# Substitutions in a minibinder against a HEPN domain-containing protein

The target was a HEPN domain-containing protein from Rhodobacterales.

Target sequence: MANEDKYSAVGLFNYAHSYAASAIELEGSSIDATHPDAVVYYLYFHAIELYLKSYLLAYGNTAEQLRQKYGHNVRKLANACAALGLTLEDGDVQVIDLMKETDNVISSRYLRTGHHTRLPFIAFQETCYRLHEQICTKAYEKVGGQRRPVLRISKKNTLIRPHADH

Starting binder sequence: QTIDEIYENILLHIMPLRFPDISEEAIEDARRALEAYKRGDKEEFRRYFKKLDDDEQKDILLGLIGLFGATEEEIEDLLN

Co-folded model of the target and the binder:
């Protein structure tokens, strides 16, 4: 099949979901790996980028337009999505800023392995959830009869309990 | 299938999702660089890594850090 079939709104959305769901599973697992945290952050980083690209494709951008206008600049991608009605919470902006800062470190070849640990996994998980929920309907707009993927997260991580009155 | 083979497959699978115009030759060069990395063959790694463009190189380095657990020191050694 041509790369254009994979590089569609629904195609990228499905891969974004797969990477986010995998990160969530690995985050909660006791896998015997030497660097499990780094793998989880890697999957979240790519999930978020693919979610944002899927939204822009769903609004009629082409792969070439995405490459020329935004490249892999996650902040530009997010800003373009917001201009199309996607809601970004303050926590989402913080995650996106950290991702952009990590990309700058790699570009400078000053690789600091601690950058992504400045935010907890829950921040990335919440951003993936909010992106998934907002993008799913638009990504599947032209696809009939298929089950839409669900991104499951821990509900206790979404509850806000600023003060306990016991 | 070893954990390193799984990580290599993930990295190589995501490249066309990030670089839709990537050639089959570039993907093969990336594969050869990763195989050389897994063997510890720094000279072979550099030979194929240098054939990749700047964005493809960054993607490989992100994968080395995120999937293979490369440290800053290991990357600096690899790129000399």
């Amino acid at each position: 099949m041509a790369n254009e079939d994979k590089y569609s709104a629904v195609g990228l959305f499905n891969y974004a979901h797969s990477y986010a769901a995998s990160a969530i599973e690995l985050e909660g697992s006791s896998i015997d790996a030497t660097h499990p945290d780094a793998v989880v952050y890697y999957l979240y980083f790519h999930a978020i980028e693919l979610y944002l690209k899927s939204y822009l494709l769903a609004y009629g951008n082409t792969a070439e337009q995405l490459r020329q206008k935004y490249g892999h600049n996650v902040r530009k991608l997010a800003n373009a999505c917001a201009a199309l009605g996607l809601t970004l919470e303050d926590g989402d902006v913080q995650v996106i800023d950290l991702m952009k800062e990590t990309d700058n470190v790699i570009s400078s070849r000053y690789l600091r392995t601690g950058h992504h640990t400045r935010l907890p996994f829950i921040a990335f998980q919440e951003t993936c959830y909010r992106l998934h929920e907002q993008i799913c309907t638009k990504a599947y707009e032209k696809v009939g009869g298929q089950r839409r993927p669900v991104l499951r997260i821990s509900k206790k991580n979404t509850l806000i309990r600023p003060h306990a009155d016991h | 299938q070893t954990i390193d083979e799984i990580y290599e497959n993930i990295l190589l699978h995501i490249m066309p999702l990030r670089f839709p115009d990537i050639s089959e030759e570039a993907i093969e060069d990336a594969r050869r660089a990763l195989e050389a990395y897994k063997r510890g063959d720094k000279e072979e790694f550099r030979r194929y890594f240098k054939k990749l463009d700047d964005d493809e190189q960054k993607d490989i380095l992100l994968g080395l850090i995120g999937l293979f657990g490369a440290t800053e020191e290991e990357i600096e050694d690899l790129l000399n």

All structures and outcomes here were computed predictions, and none was tested experimentally.

## 1. His13Glu

The binder bearing His13Glu was predicted to engage the target more tightly than the starting design did. In the binder's first helix, His13 had rested against target Tyr15. Glutamate kept that contact and added a hydrogen bond to target Tyr19, although binder Leu61 lost touch with target Arg109. A carboxylate is a good acceptor for a tyrosine hydroxyl, which probably explained the gain. This variant became the parent.

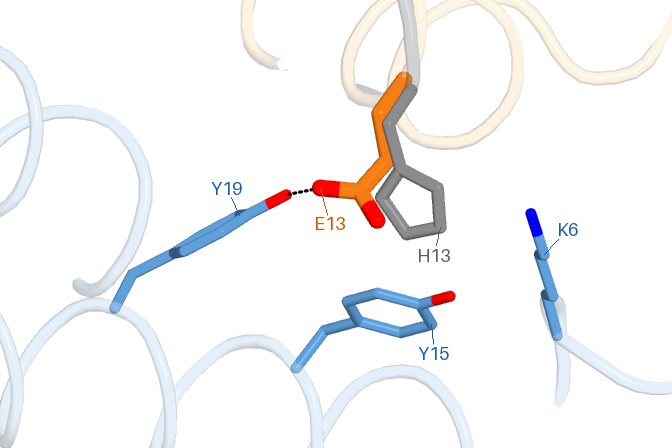
His13Glu with target Lys6, Tyr15 and Tyr19, showing the old side chain in gray, the new one in orange and target residues in blue. In every panel, a dashed line is a polar contact in that particular model; a bond that most other predictions lack is treated as absent in the text.

## 2. Glu8Ser and Ile60Leu

When Glu8Ser and Ile60Leu were introduced together, the predicted verdict for binding was improvement. Neither position, in the first and fourth helices respectively, held a lasting contact with the target before or after. Elsewhere, binder Lys58 stopped lying against target Ile106 and Ser107, and binder Glu72 left target Leu111. The contacts did not explain the gain, and neither substitution could be credited alone. Both were carried forward.

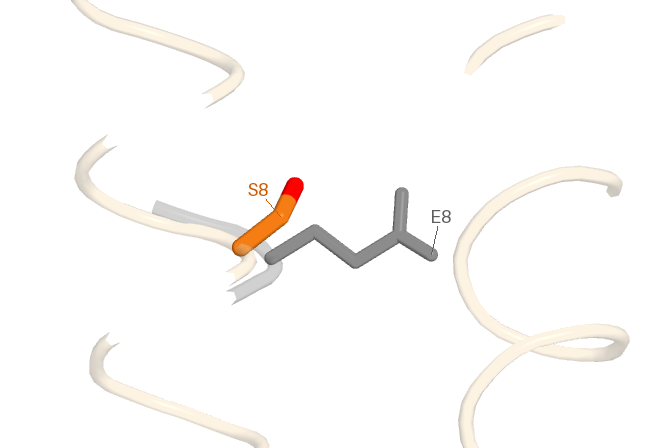
Glu8Ser, with no target residue near enough to be drawn.

## 3. Glu13Val

For Glu13Val, the short version was that binding was likely much worse than the parent's. Valine still touched target Tyr15, but its short, nonpolar side chain could not hydrogen bond to Tyr19. Binder Ile14 and Leu67 also lost contact with target Tyr42 and Val39, respectively. Hydrophobic contact with Tyr15 seemed insufficient at this position, and Glu13 stayed.

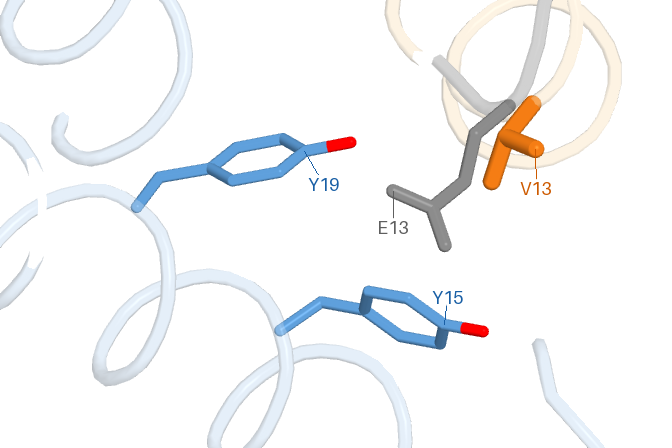
Glu13Val with target Tyr15 and Tyr19.

## 4. Leu62Phe

The Leu62Phe variant was assessed next, and the computed verdict was beneficial. From the fourth helix, the parent's leucine had lain against target Tyr42 alone. Phenylalanine kept Tyr42 and extended to Phe45, His46 and Ile106, while binder Lys58 regained its contacts with target Ile106 and Ser107, including a hydrogen bond to the serine. The larger side chain probably filled this partly aromatic patch more completely. Phe62 joined the parent.

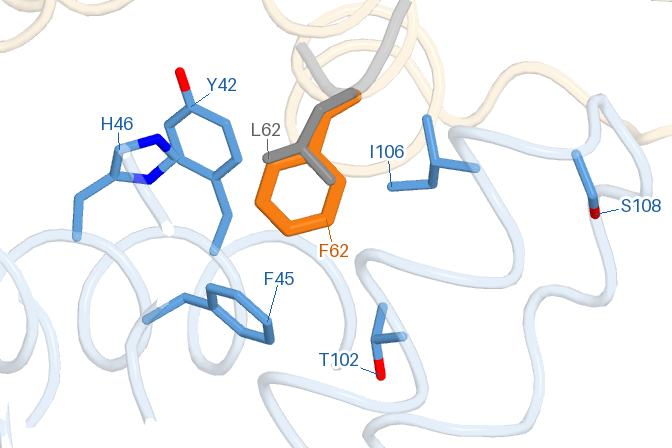
Leu62Phe with target Tyr42, Phe45, His46, Thr102, Ile106 and Ser108.

## 5. Glu13Tyr

It seemed that Glu13Tyr left predicted affinity far lower than the parent's. Glutamate had engaged both target Tyr15 and Tyr19, whereas tyrosine settled against neither. Binder Ile14 again lost target Tyr42, though binder Glu72 picked up target Thr113. An aromatic ring might look a natural partner for two tyrosines, but this one apparently could not reach them in a useful geometry. The parent was unchanged.

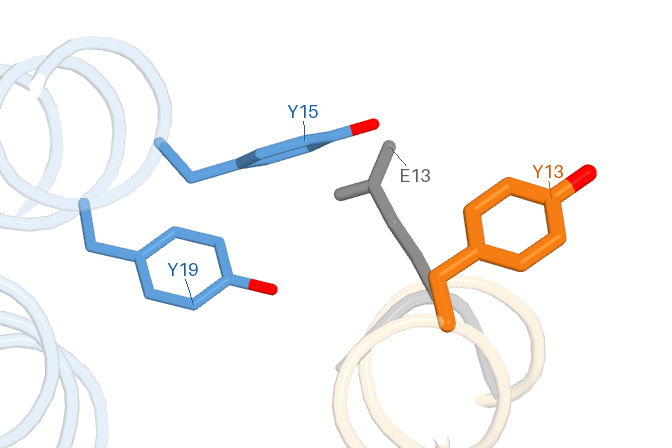
Glu13Tyr with target Tyr15 and Tyr19.

## 6. Leu17Phe and Ile75Leu

The model estimated that Leu17Phe with Ile75Leu greatly diminished binding relative to the parent. Leu17, in the first helix, had nestled among target Lys6, Leu12, Tyr15 and Leu50, and phenylalanine kept only Lys6 and Tyr15. In the fifth helix, Ile75 had covered target Leu111, whereas leucine merely grazed Tyr110 and Thr113.

Binder Glu13 also lost both of its tyrosine partners, and binder Ile65 lost target Leu111. New contacts from binder Asp55 to target His72 and from binder Phe62 to target Thr102 did not compensate. Both sites appeared sensitive to side-chain shape, but their shares of the loss could not be separated. Neither substitution was kept.

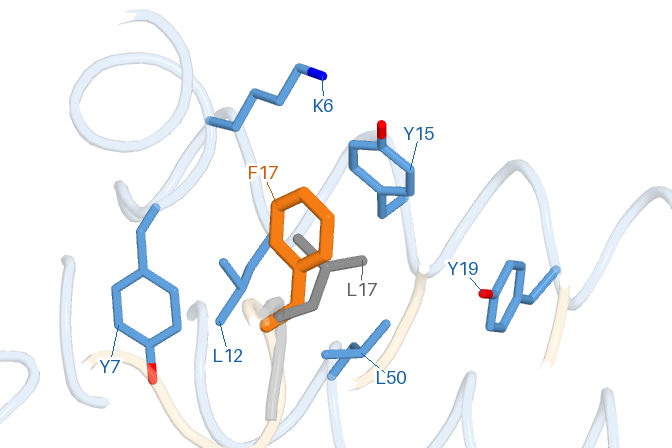
Leu17Phe with target Lys6, Tyr7, Leu12, Tyr15, Tyr19 and Leu50.

## 7. Ile10Arg and Pro16Arg

Carrying Ile10Arg and Pro16Arg, the binder was expected to hold the target less tightly than the parent did. Both positions lay in the first helix. Ile10 had only brushed target Tyr19, Tyr42 and Leu43, and Arg10 settled against Tyr19. Pro16 had been in faint contact with target Asn3 and Tyr7, while Arg16 found no regular partner. Positive charge near target Lys6 may have been unfavorable, but the contacts gave no clear cause and did not single out either arginine. The pair was dropped.

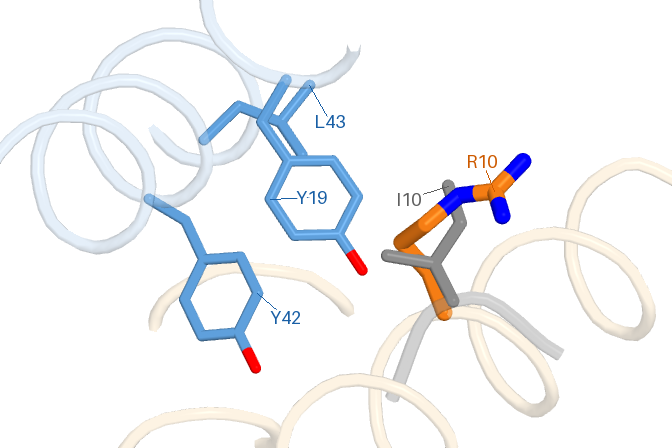
Ile10Arg with target Tyr19, Tyr42 and Leu43.

## 8. Pro16Asp and Phe62Arg

With Pro16Asp and Phe62Arg introduced, the modelled verdict for binding was essentially no change from the parent. Where proline had made only glancing contacts, Asp16 formed a salt bridge with target Lys6 and a backbone hydrogen bond with target Tyr7. Arg62 gave up target Phe45 but kept Tyr42, His46 and Ile106, and formed a salt bridge with Asp103. Binder Arg18, meanwhile, came close to the similarly charged target Lys53.

Arginine's long side chain apparently covered much of the surface that the ring had. Both substitutions could have been neutral, or a gain from one could have hidden a loss from the other. The parent kept Pro16 and Phe62.

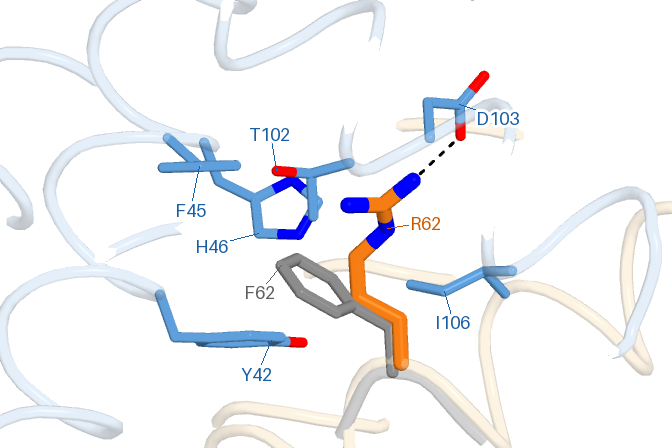
Phe62Arg with target Tyr42, Phe45, His46, Thr102, Asp103 and Ile106.

## 9. Glu72Asp

In short, Glu72Asp likely left binding about the same as the parent's. This fifth-helix glutamate had lain against target Leu111, and the shorter aspartate touched the neighboring Arg112 instead. The position seemed to tolerate trading one contact with this target loop for another while keeping its charge. With no clear gain, Glu72 was retained.

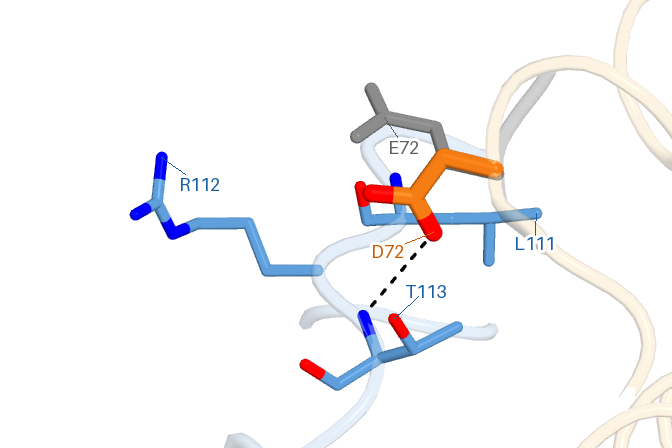
Glu72Asp with target Leu111, Arg112 and Thr113.

## 10. Leu67Lys

Evaluating Leu67Lys against the parent gave a strongly detrimental prediction. Leu67, in the fourth helix, had sat against target Tyr42. With lysine there, the binder could not be placed reliably on the target, so no new contacts could be interpreted. One plausible cause was the cost of burying a charge where a hydrophobic side chain had met an aromatic ring. Leu67 remained.

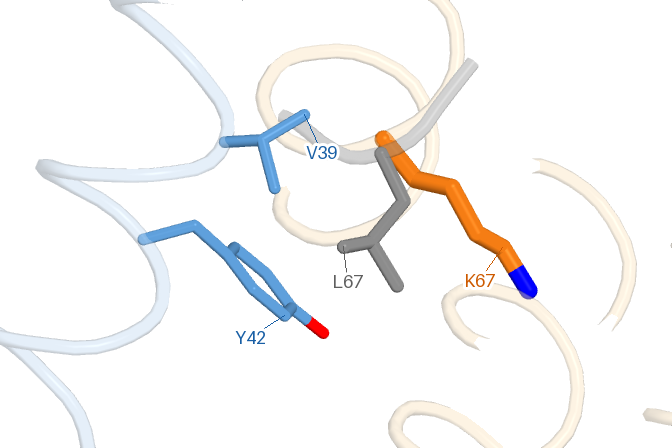
Leu67Lys with target Val39 and Tyr42.

## 11. Gly66Trp

Gly66Trp appeared to leave computed affinity far below the parent's. Gly66, in the fourth helix, had made a backbone-to-backbone hydrogen bond with target Val39. Tryptophan lost that bond while contacting target Ala38, Tyr41, Tyr42 and His116, and binder Glu72 gained a hydrogen bond to the backbone of target Thr113. Glycine probably allowed a close approach of the two main chains that the bulky indole prevented, and the added surface did not make up for it. The glycine was kept.

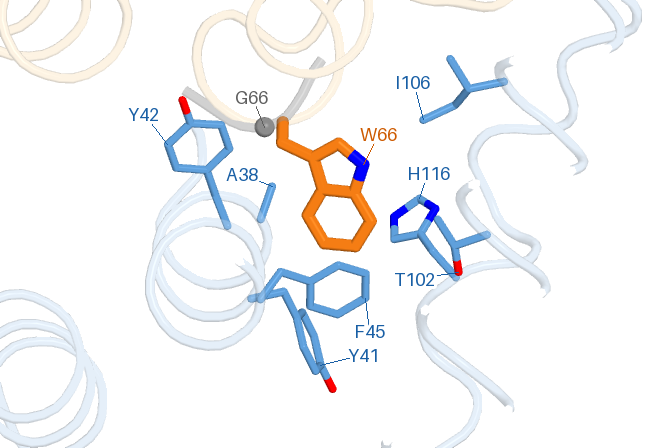
Gly66Trp with target Ala38, Tyr41, Tyr42, Phe45, Thr102, Ile106 and His116.

## 12. Leu17Gln and Ile75Val

By the model's estimate, Leu17Gln together with Ile75Val sharply weakened binding compared with the parent. Glutamine kept target Tyr15 and reached Tyr19, hydrogen bonding to it, but abandoned Lys6, Leu12 and Leu50. The smaller Val75 lost target Leu111 and found nothing in its place. Binder Glu13 also slipped off target Tyr15, and binder Ile65 off target Thr113. Lost hydrophobic contact at either site, or both, probably outweighed the new hydrogen bond. The variant was set aside.

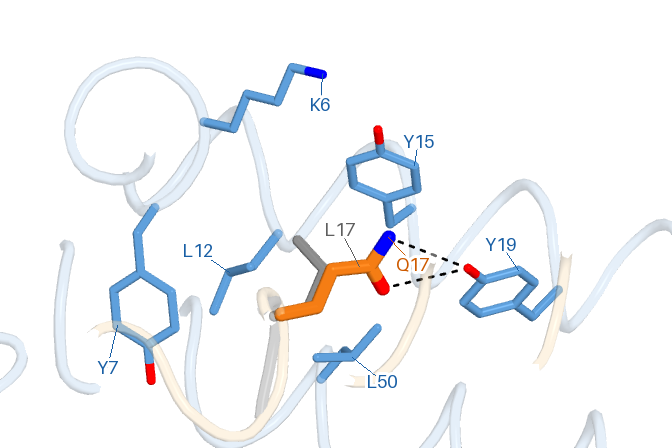
Leu17Gln with target Lys6, Tyr7, Leu12, Tyr15, Tyr19 and Leu50.

## 13. Glu13Arg

The binder with Glu13Arg was predicted to grip the target less tightly than the parent did. Arginine replaced glutamate's two interactions with a hydrogen bond to target Tyr15. Binder Ile14 once more lost target Tyr42, and binder Asp21 drew near another acid, target Glu64. Of the residues tried at position 13, only glutamate bonded to target Tyr19, which suggested that this particular bond helped to seat the helix. Glu13 stayed in the parent.

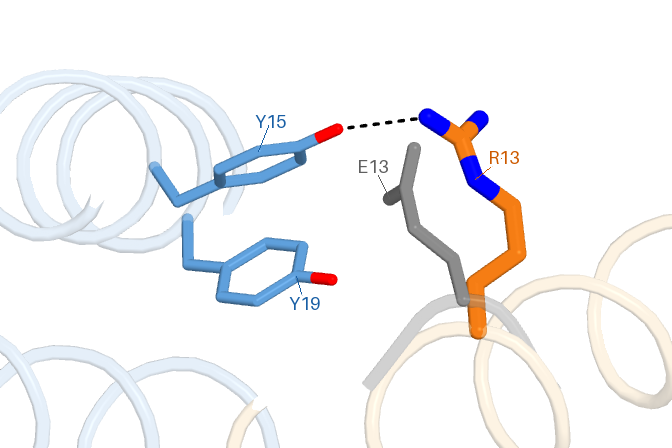
Glu13Arg with target Tyr15 and Tyr19.

## 14. Pro20Ala

Once Pro20Ala was introduced, the prediction for binding was impairment relative to the parent. In the loop after the first helix, Pro20 had touched target Tyr7 and Ala63, and alanine kept only Tyr7. Binder Arg18 gained a backbone hydrogen bond with target Lys53 and binder Asp55 met target His72, while binder Ile65 lost target Thr113. The proline ring may have both supplied surface and stiffened the loop. It was retained.

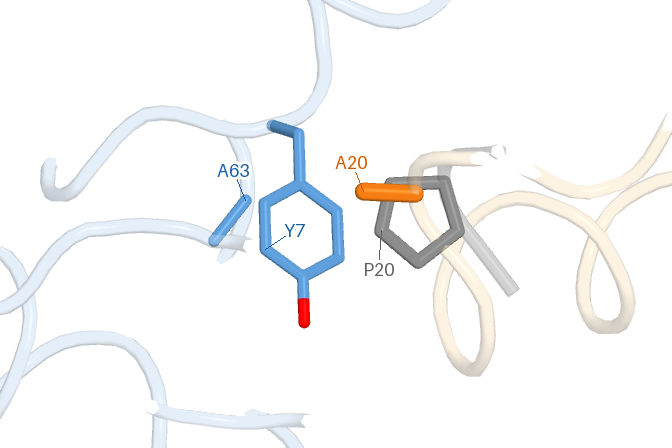
Pro20Ala with target Tyr7 and Ala63.

## 15. Leu17Arg

The brief answer for Leu17Arg was likely far worse binding than the parent's. Arginine still lay against target Lys6, Leu12 and Tyr15, and added a hydrogen bond to Tyr15, but it lost Leu50 and brought positive charge close to Lys6. Binder Glu13 was parted from both target tyrosines.

Here position 17 was changed alone, showing that it mattered independently of position 75. All three replacements lost target Leu50 and disturbed binder Glu13, so leucine's fit probably also supported its neighbor one helical turn away. Leu17 was kept.

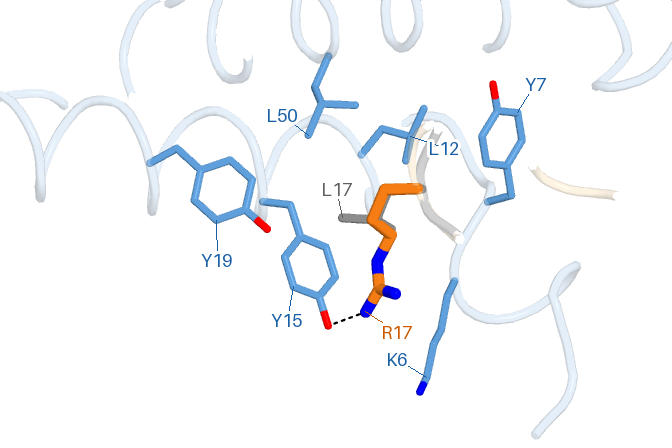
Leu17Arg with target Lys6, Tyr7, Leu12, Tyr15, Tyr19 and Leu50.

## 16. Pro16Gln

The Pro16Gln variant was compared with the parent and judged beneficial to predicted binding. Proline had skimmed target Asn3 and Tyr7, and glutamine touched Ala2 and Lys6 just as lightly. Binder Phe62 gained target Thr102, but binder Arg18 lost target His46 and binder Lys58 lost its salt bridge with target Asp103. These contacts offered no clear explanation. Replacing proline may have relieved strain in the first helix, though the earlier paired substitutions here could not confirm that. Gln16 was carried forward.

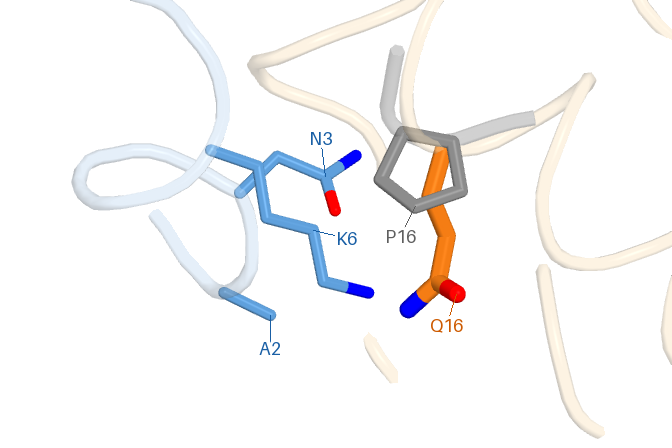
Pro16Gln with target Ala2, Asn3 and Lys6.

## The final design and what the predictions favored

The best design combined Glu8Ser, His13Glu, Pro16Gln, Ile60Leu and Leu62Phe. It was predicted to bind far better than the starting design, with a confidently modelled interface.

Final binder sequence: QTIDEIYSNILLEIMQLRFPDISEEAIEDARRALEAYKRGDKEEFRRYFKKLDDDEQKDLLFGLIGLFGATEEEIEDLLN

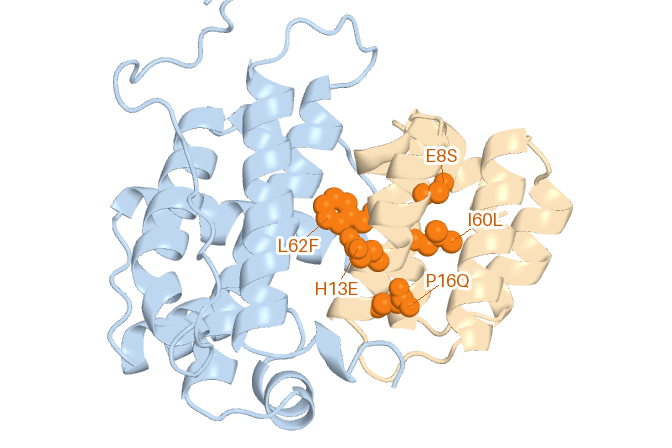
The whole final complex, with the target in pale blue, the binder in pale orange and side chains that differ from the start as orange spheres.

On the binder's first helix, the predictions favored glutamate at position 13, against target Tyr15 and hydrogen bonded to Tyr19, and leucine at 17, reaching target Leu50. Glutamine was preferred to proline at 16, while proline was preferred to alanine in the loop at 20. Binder Ile14 and Arg18 also contributed contacts, the former with target Tyr19, Tyr42 and His46 and the latter through a salt bridge with target Glu49, but neither was varied.

On the fourth helix, they favored a large side chain at 62 spanning target Tyr42, His46 and Ile106, with phenylalanine the best supported. They also favored glycine at 66, bonded to the backbone of target Val39, and hydrophobic leucine at 67 against target Tyr42. Beside the target's Leu111 loop, either acid served at binder position 72, and Ile75 seemed worth keeping, though it was never changed alone.

The predictions argued against valine, tyrosine or arginine at 13, charge at 17, lysine at 67 and bulk at 66. Added contacts were generally a poor exchange when they displaced the hydrogen bonds and close hydrophobic fit already in place.